User: The target is an acyl carrier protein from Pseudomonas: MNLAPNFPEDLAMQQLLQLLHEEIGLPEHKTLRLETAINLDLDCDGAEANQLMEALEQGFAVDLNDYDAYRYFQPPVFDVFLKNRAKGRGDKLPLTIGMLYLAIKAQRWDTQTLENL

The starting binder is a nanobody: QVQLVESGGGLVQAGGSLRLSCAASGSISNIAQMGWYRQAPGKQRELVAAIARLGLENYADSVKGRFTISRDNAKNTVYLQMNSLKPGDTAVYYCNLRRTIKGEFYDYWGQGTQVTVSS

The two are predicted to dock like this:
């Protein structure tokens, strides 16, 4: 895989990239950027994302209490009452490699901070 | 259940060194992090240093460059090398083991070991 030049070279990024490879797979022919969105650019679905986020918590001890998967993915279970709300929200927000890295460095997911990078 | 056995605390002069160790035993699956917190009289317990399952280390700003955490995975033991000790490092030091299950942290604590740094 190819990485844009601005990727951090520390252990956290190295281990994050390995985790992404293991849990969702990374393209061999695509250049990855910190702005690459796993949900929009890499076709990570909600089930893969749940596995990835659980692995992130287990491997890096990141506090995911503020993480809300519905901002980035369809809910894993459709509720008829909630169906129209999800449908009316438009496009899902990008969940980027840079956001994952910064959450690891901060040891905590902070939605407001991460979405306003 | 998880048991944490701490050792290495004591009295030391300012500028001196101590090495803490903490061995974990029992039901130690799903460990996300091991580390050390400290609590001085009248203060809240604060993070000193932690090492995550994959090896990433985190330190409080007040100890960076002076303290080093390390882990022996074969023995499920974490160490804290404390150098250049200051009177402000005086506290009870607690070993912490953190498990994560479905987005929730479960913390286990040792009984604590006193570190006293005299001027």
């Amino acid at each position: 895989m190819n990485l844009a030049p601005n990727f951090p070279e520390d252990l956290a990024m190295q281990q994050l990239l390995q985790l992404l490879h293991e849990e969702i797979g990374l393209p061999e022919h695509k250049t990855l950027r910190l702005e690459t969105a796993i949900n929009l650019d890499l076709d990570c679905d909600g089930a893969e994302a749940n596995q990835l986020m659980e692995a992130l918590e287990q491997g890096f001890a990141v506090d995911l209490n503020d993480y809300d998967a519905y901002r980035y993915f369809q809910p894993p279970v459709f509720d008829v009452f909630l169906k129209n709300r999800a449908k009316g929200r438009g496009d899902k927000l990008p969940l980027t490699i840079g956001m994952l890295y910064l959450a690891i460095k901060a040891q905590r997911w902070d939605t407001q901070t991460l979405e306003n990078l | 259940q998880v048991q944490l056995v701490e050792s290495g605390g004591g009295l030391v002069q300012a500028g001196g060194s101590l090495r803490l160790s903490c061995a974990a035993s029992g039901s130690i699956s799903n460990i996300a992090q091991m580390g050390w917190y400290r609590q001085a009289p009248g203060k809240q317990r604060e993070l000193v240093a932690a090492i995550a399952r994959l090896g990433l280390e985190n330190y409080a700003d007040s100890v960076k460059g002076r303290f080093t955490i390390s882990r022996d995975n074969a023995k499920n033991t974490v160490y804290l090398q404390m150098n250049s000790l200051k009177p402000g490092d005086t506290a009870v030091y607690y070993c912490n083991l953190r498990r994560t299950i479905k987005g929730e942290f479960y913390d286990y604590w040792g009984q604590g070991t006193q570190v006293t740094v005299s001027s």

Where do they meet?

Advisor: On a mostly helical patch of the target. Numbering sequentially along each chain, the binder's CDR2 lies against target Ala12, Gln15, Gln58, Gly59, Phe60 and Gln107. CDR1 touches target Gln58 and Ala61, while CDR3 covers Glu57 and the loop from Ala61 to Asp63. All structures and outcomes here are computed, with no assay behind them. Each trial mutates the incumbent, the best design so far, and is compared with it.

User: What does Leu54Asn in CDR2 do?

Advisor: Predicted binding is sharply reduced. Leu54 rests on target Gly59 and Phe60, and its backbone hydrogen-bonds to Gln15 and Gly59. The asparagine variant has no reliable pose, perhaps because a short polar side chain covers this surface poorly.

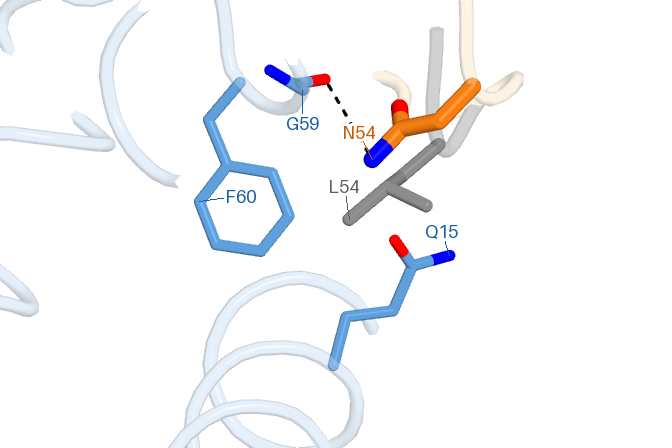
Leu54Asn near target Gln15, Gly59 and Phe60, with the old side chain gray, the new one orange and target residues blue. Throughout, dashed lines are the polar contacts of just the one model drawn; some don't hold up in repeat predictions, and the text doesn't count them.

User: And Leu56Asn, in the same loop?

Advisor: It ranks far worse. Leu56 packs against target Ala12 and Phe60, a nonpolar patch that probably suits an amide badly, and the binder's placement becomes uncertain.

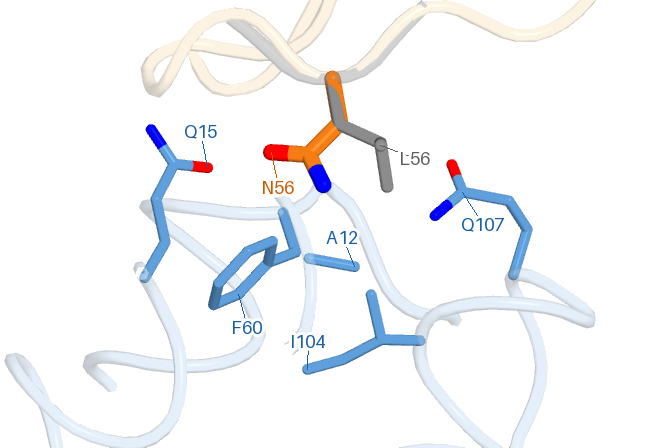
Leu56Asn, overlaid on the incumbent's pose, near target Ala12 and Phe60.

User: What about Leu56Ala?

Advisor: Computed binding drops steeply, with no dependable pose. Alanine is nonpolar but short, so covering target Ala12 and Phe60 seems to take size as well.

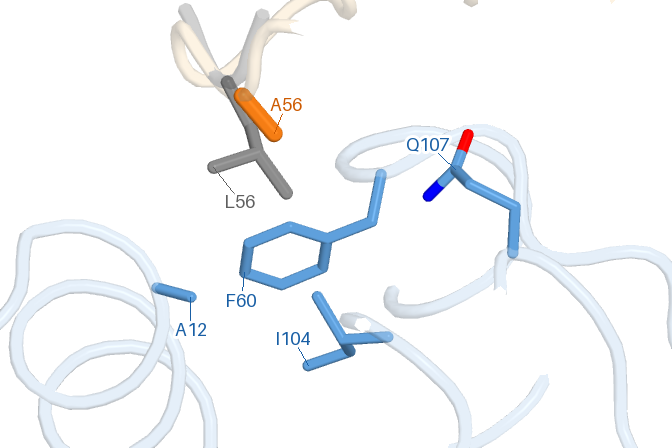
Leu56Ala, overlaid on the incumbent's pose, beside target Ala12 and Phe60.

User: How does Gly55Thr in CDR2 fare?

Advisor: It is a much poorer predicted binder, and its docking is unresolved. Gly55 only grazes target Leu11, so contacts explain little. The loop may need a backbone shape that glycine adopts more easily.

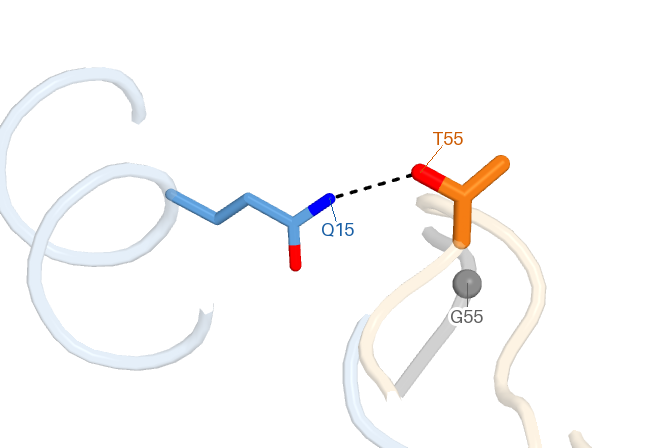
Gly55Thr beside target Gln15.

User: What happens with Leu54Phe?

Advisor: It is expected to hurt badly. No convincing complex emerges, and a rigid ring may not fit where leucine meets target Gly59 and Phe60.

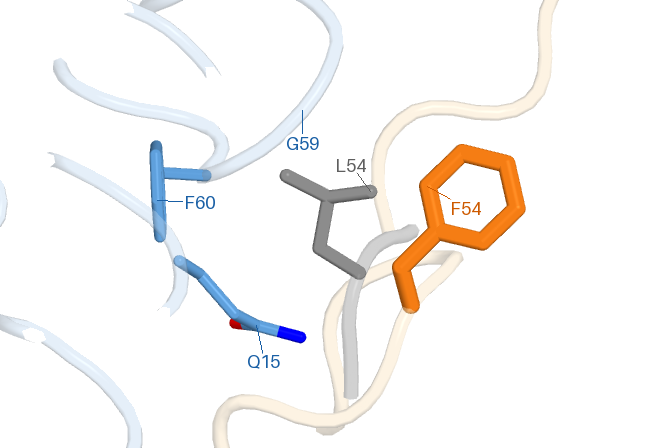
Leu54Phe, overlaid on the incumbent's pose, near target Gln15, Gly59 and Phe60.

User: And Leu56Gly/Lys102Phe?

Advisor: The pair ranks far worse and cannot be placed reliably. Glycine removes the side chain covering target Ala12 and Phe60, while Lys102 in CDR3 has no lasting target contact to lose. The other position 56 trials make glycine a suspect, but the effects are not separated.

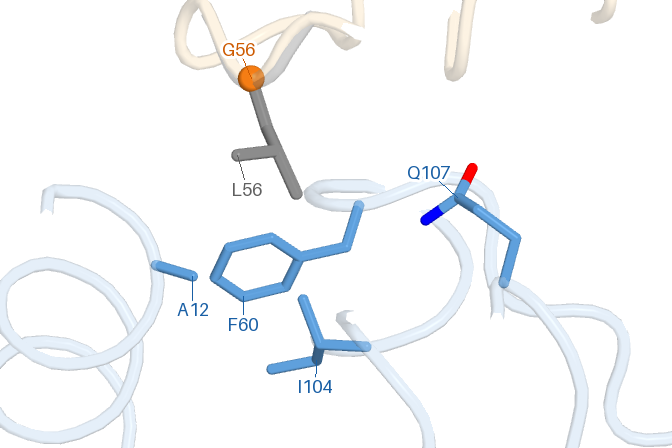
Leu56Gly, overlaid on the incumbent's pose, near target Ala12 and Phe60.

User: What does Ala32Tyr in CDR1 do?

Advisor: Predicted binding falls a long way. Ala32 sits against target Gln58 and Ala61, probably with too little room for a ring, and the variant finds no settled pose.

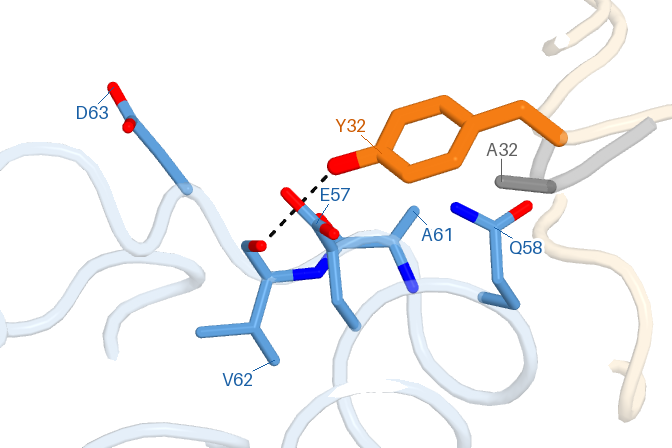
Ala32Tyr near target Glu57, Gln58 and Ala61.

User: How about Ala32Trp/Thr100Leu?

Advisor: This is a far poorer predicted binder, with no trustworthy pose. Tryptophan may crowd target Gln58 and Ala61, while leucine replaces the CDR3 threonine touching target Glu57 with a purely nonpolar group. Either could be responsible.

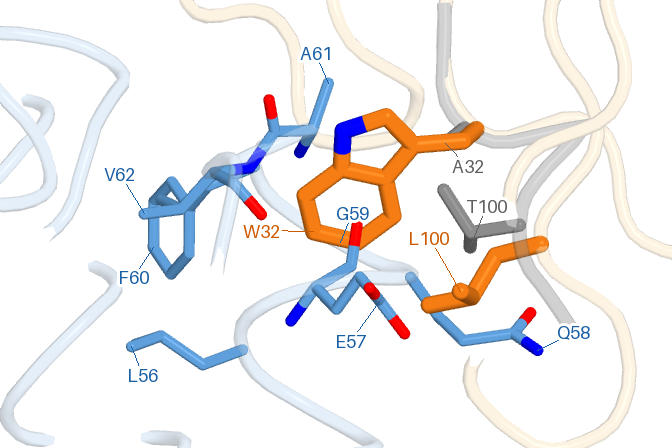
Ala32Trp/Thr100Leu, overlaid on the incumbent's pose, near target Glu57, Gln58 and Ala61.

User: And Asn30His/Phe105Tyr?

Advisor: Computed binding goes down sharply, leaving the pose in doubt. Asn30 in CDR1 makes no consistent target contact, whereas Phe105 in CDR3 lies across target Glu57, Ala61, Val62 and Asp63. The added hydroxyl might not fit there, though the histidine could also matter.

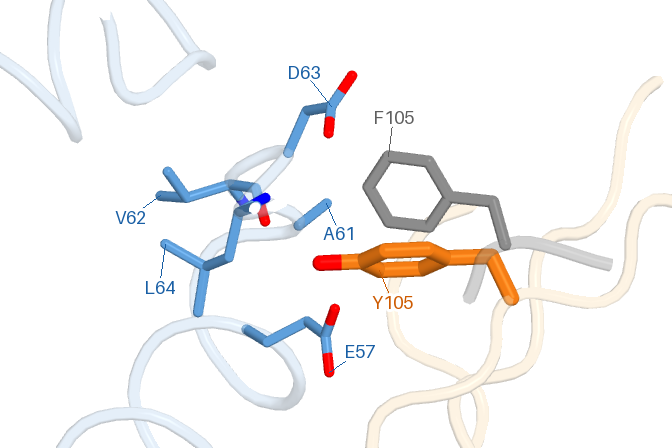
Phe105Tyr, overlaid on the incumbent's pose, near target Glu57, Ala61, Val62 and Asp63.

User: What about Leu54Arg?

Advisor: Predicted binding is greatly improved, and this becomes the incumbent. Arginine keeps leucine's packing on target Gly59 and Phe60 and the backbone bond to Gly59. It also hydrogen-bonds to Gln15, reaches Leu19 and forms a salt bridge with Glu22. Its long, flexible stem probably does leucine's job while delivering a positive charge to the acid. Elsewhere, binder Gln33 gains a hydrogen bond to target Gln107, and binder Leu56 now touches target Leu11.

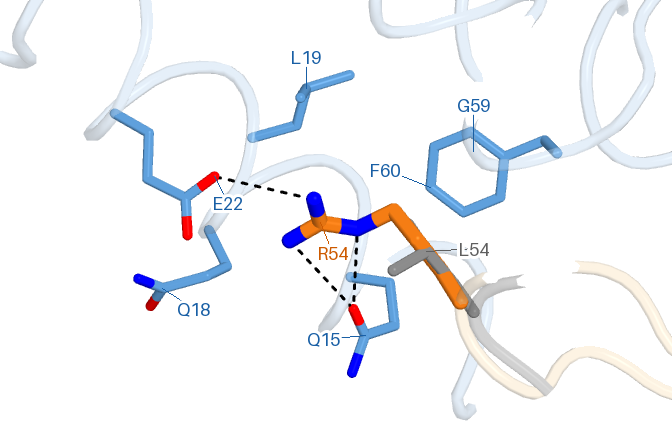
Leu54Arg among target Gln15, Leu19, Glu22, Gly59 and Phe60.

User: How does Arg54Tyr compare?

Advisor: It ranks far worse, with no clear docking. Tyrosine cannot form the salt bridge to target Glu22, and its ring may fit as awkwardly as phenylalanine's.

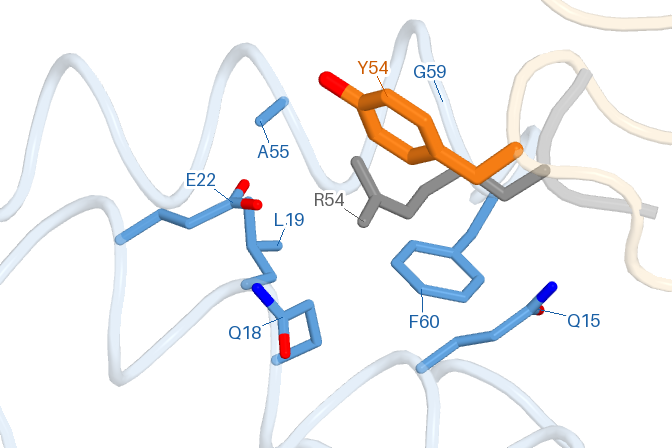
Arg54Tyr near target Gln15, Leu19, Glu22 and Phe60.

User: What does Phe105His do?

Advisor: It is expected to hurt considerably. Histidine hydrogen-bonds to target Glu57 but loses phenylalanine's packing on Glu57, Ala61, Val62 and Asp63. Binder Gln33 also loses its bond to target Gln107. Despite gains by binder Arg53, Arg54 and Asn58, polar contact seems a poor trade for broad packing here.

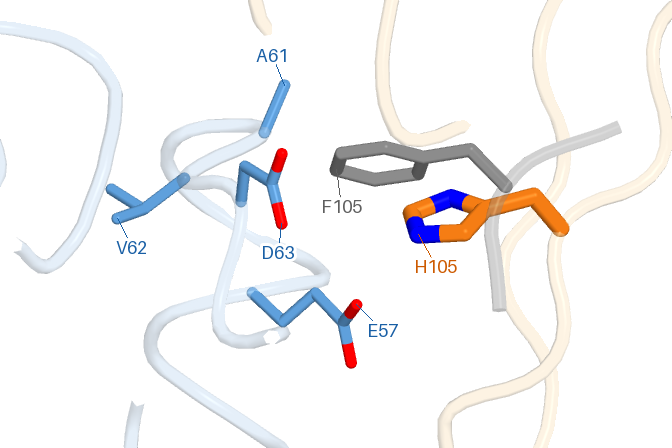
Phe105His beside target Glu57, Ala61, Val62 and Asp63.

User: And Arg54Ser?

Advisor: Predicted binding is heavily reduced, and the pose is uncertain. Serine is uncharged and presumably too short to reach target Leu19 or Glu22.

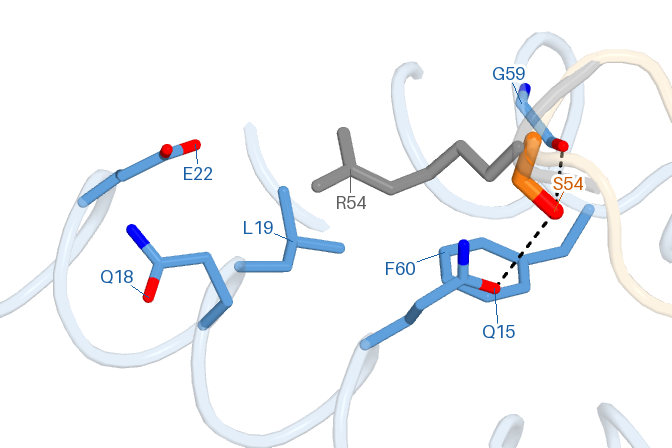
Arg54Ser near target Gln15, Leu19, Glu22 and Phe60.

User: How does Phe105Val fare?

Advisor: It ranks worse, though by less than histidine. Of phenylalanine's packing partners, valine keeps only target Asp63, while the backbone of binder Gly103 gains a hydrogen bond to target Glu57. Valine appears too small to span the patch.

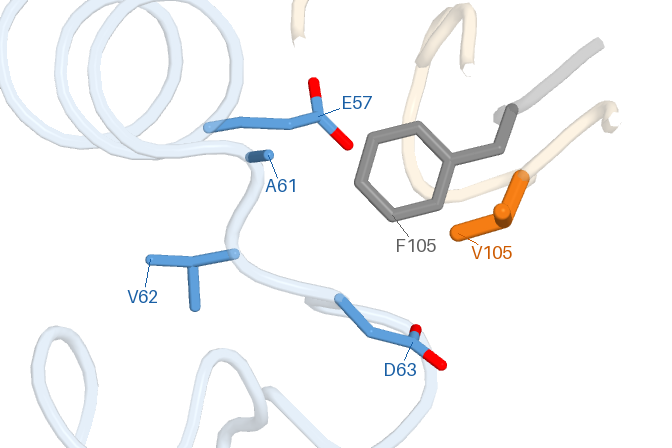
Phe105Val beside target Glu57, Ala61, Val62 and Asp63.

User: What happens with Arg54Ile?

Advisor: Computed binding plunges, and no firm pose remains. Isoleucine offers no charge for target Glu22, and its branch next to the backbone may obstruct the close approach to Gly59.

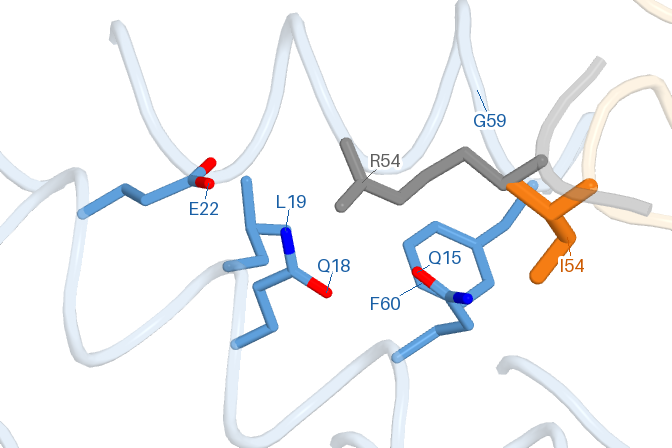
Arg54Ile near target Leu19, Glu22, Gly59 and Phe60.

User: What about Ala32Val/Thr100Ser?

Advisor: This is a better predicted binder, so both mutations join the incumbent. Valine keeps alanine's contacts with target Gln58 and Ala61, perhaps filling the space more snugly. Serine hydrogen-bonds to target Glu57 and Gln58, where threonine only packed on Glu57. Binder Arg53 picks up a bond to target Gln58, and binder Arg54 now bonds to target Gln15 through its backbone. Neither mutation is tested alone, so the credit stays with the pair.

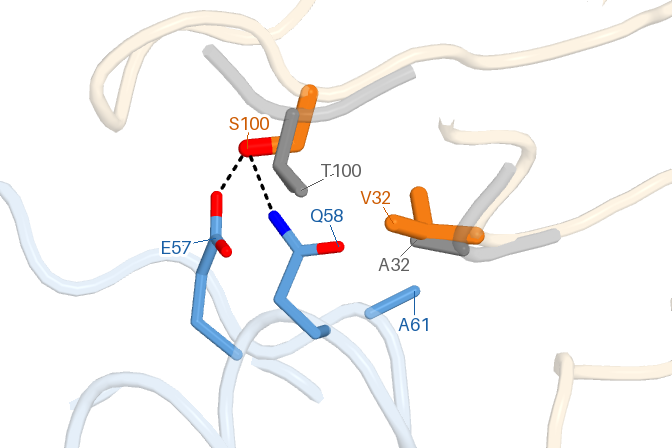
Ala32Val/Thr100Ser against target Glu57, Gln58 and Ala61.

User: And Ala52Val in CDR2?

Advisor: Computed binding goes up, making this the incumbent. Both residues pack on target Phe60, but valine plausibly covers more of the ring. Binder Arg54 returns to a side-chain bond with target Gln15 and packs against Leu19.

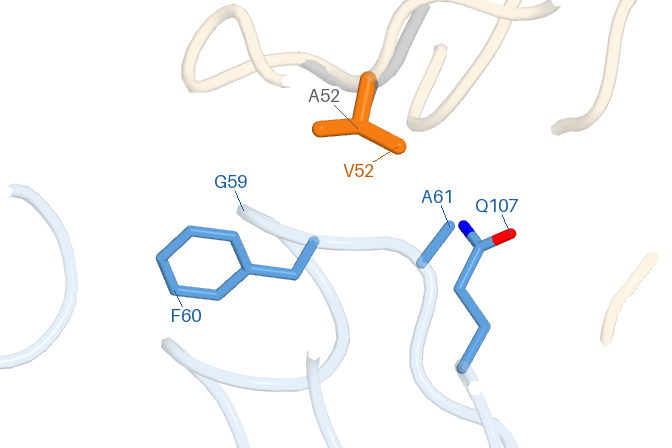
Ala52Val near target Gly59, Phe60 and Ala61.

User: What does Met34Ala in CDR1 do?

Advisor: Predicted binding is essentially unchanged, so the incumbent keeps methionine. Neither side chain makes lasting contact with the target, and a new contact between binder Val52 and target Gly59 brings no evident benefit.

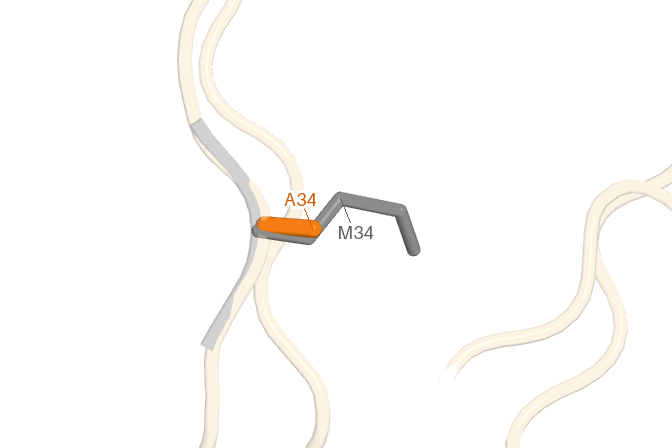
Met34Ala, with no target residue close enough to be drawn.

User: Which design is best overall?

Advisor: The one carrying Ala32Val/Ala52Val/Leu54Arg/Thr100Ser, which has a confidently modelled interface and is a far better predicted binder than the start.

Its sequence is: QVQLVESGGGLVQAGGSLRLSCAASGSISNIVQMGWYRQAPGKQRELVAAIVRRGLENYADSVKGRFTISRDNAKNTVYLQMNSLKPGDTAVYYCNLRRSIKGEFYDYWGQGTQVTVSS

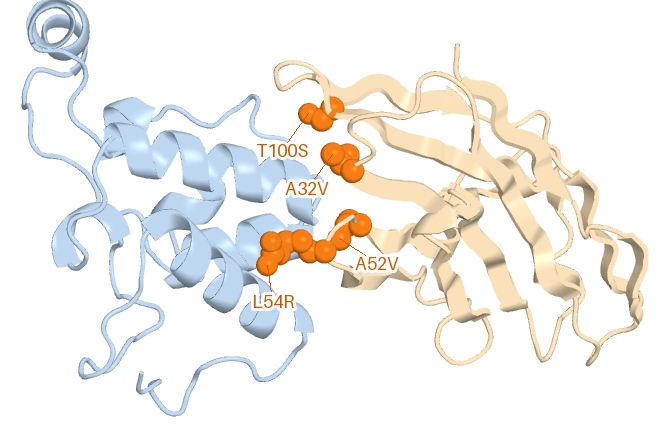
The final complex, with the target pale blue, the binder pale orange and side chains that differ from the start as orange spheres.

User: What does this target want from a binder?

Advisor: The predictions favor nonpolar cover over target Phe60, with polar contacts around it. Binder Val52, Leu56 and the stem of Arg54 supply that cover, and Arg54 carries its charge on to target Glu22. Binder Phe105 provides broad aromatic packing over target Glu57 and Ala61 to Asp63.

Small side chains are favored at binder positions 32 and 100, where valine and serine help as a pair beside target Glu57, Gln58 and Ala61. Hydrogen bonds complete the modelled rim, from binder Arg53 to target Gln58 and from binder Gln33 and Asn58 to target Gln107.

In the binder, the predictions argue for keeping Gly55 and avoiding rings at 32, short or polar residues at 56, and histidine or valine at 105. At 54, they disfavor aromatic, short polar and beta-branched side chains.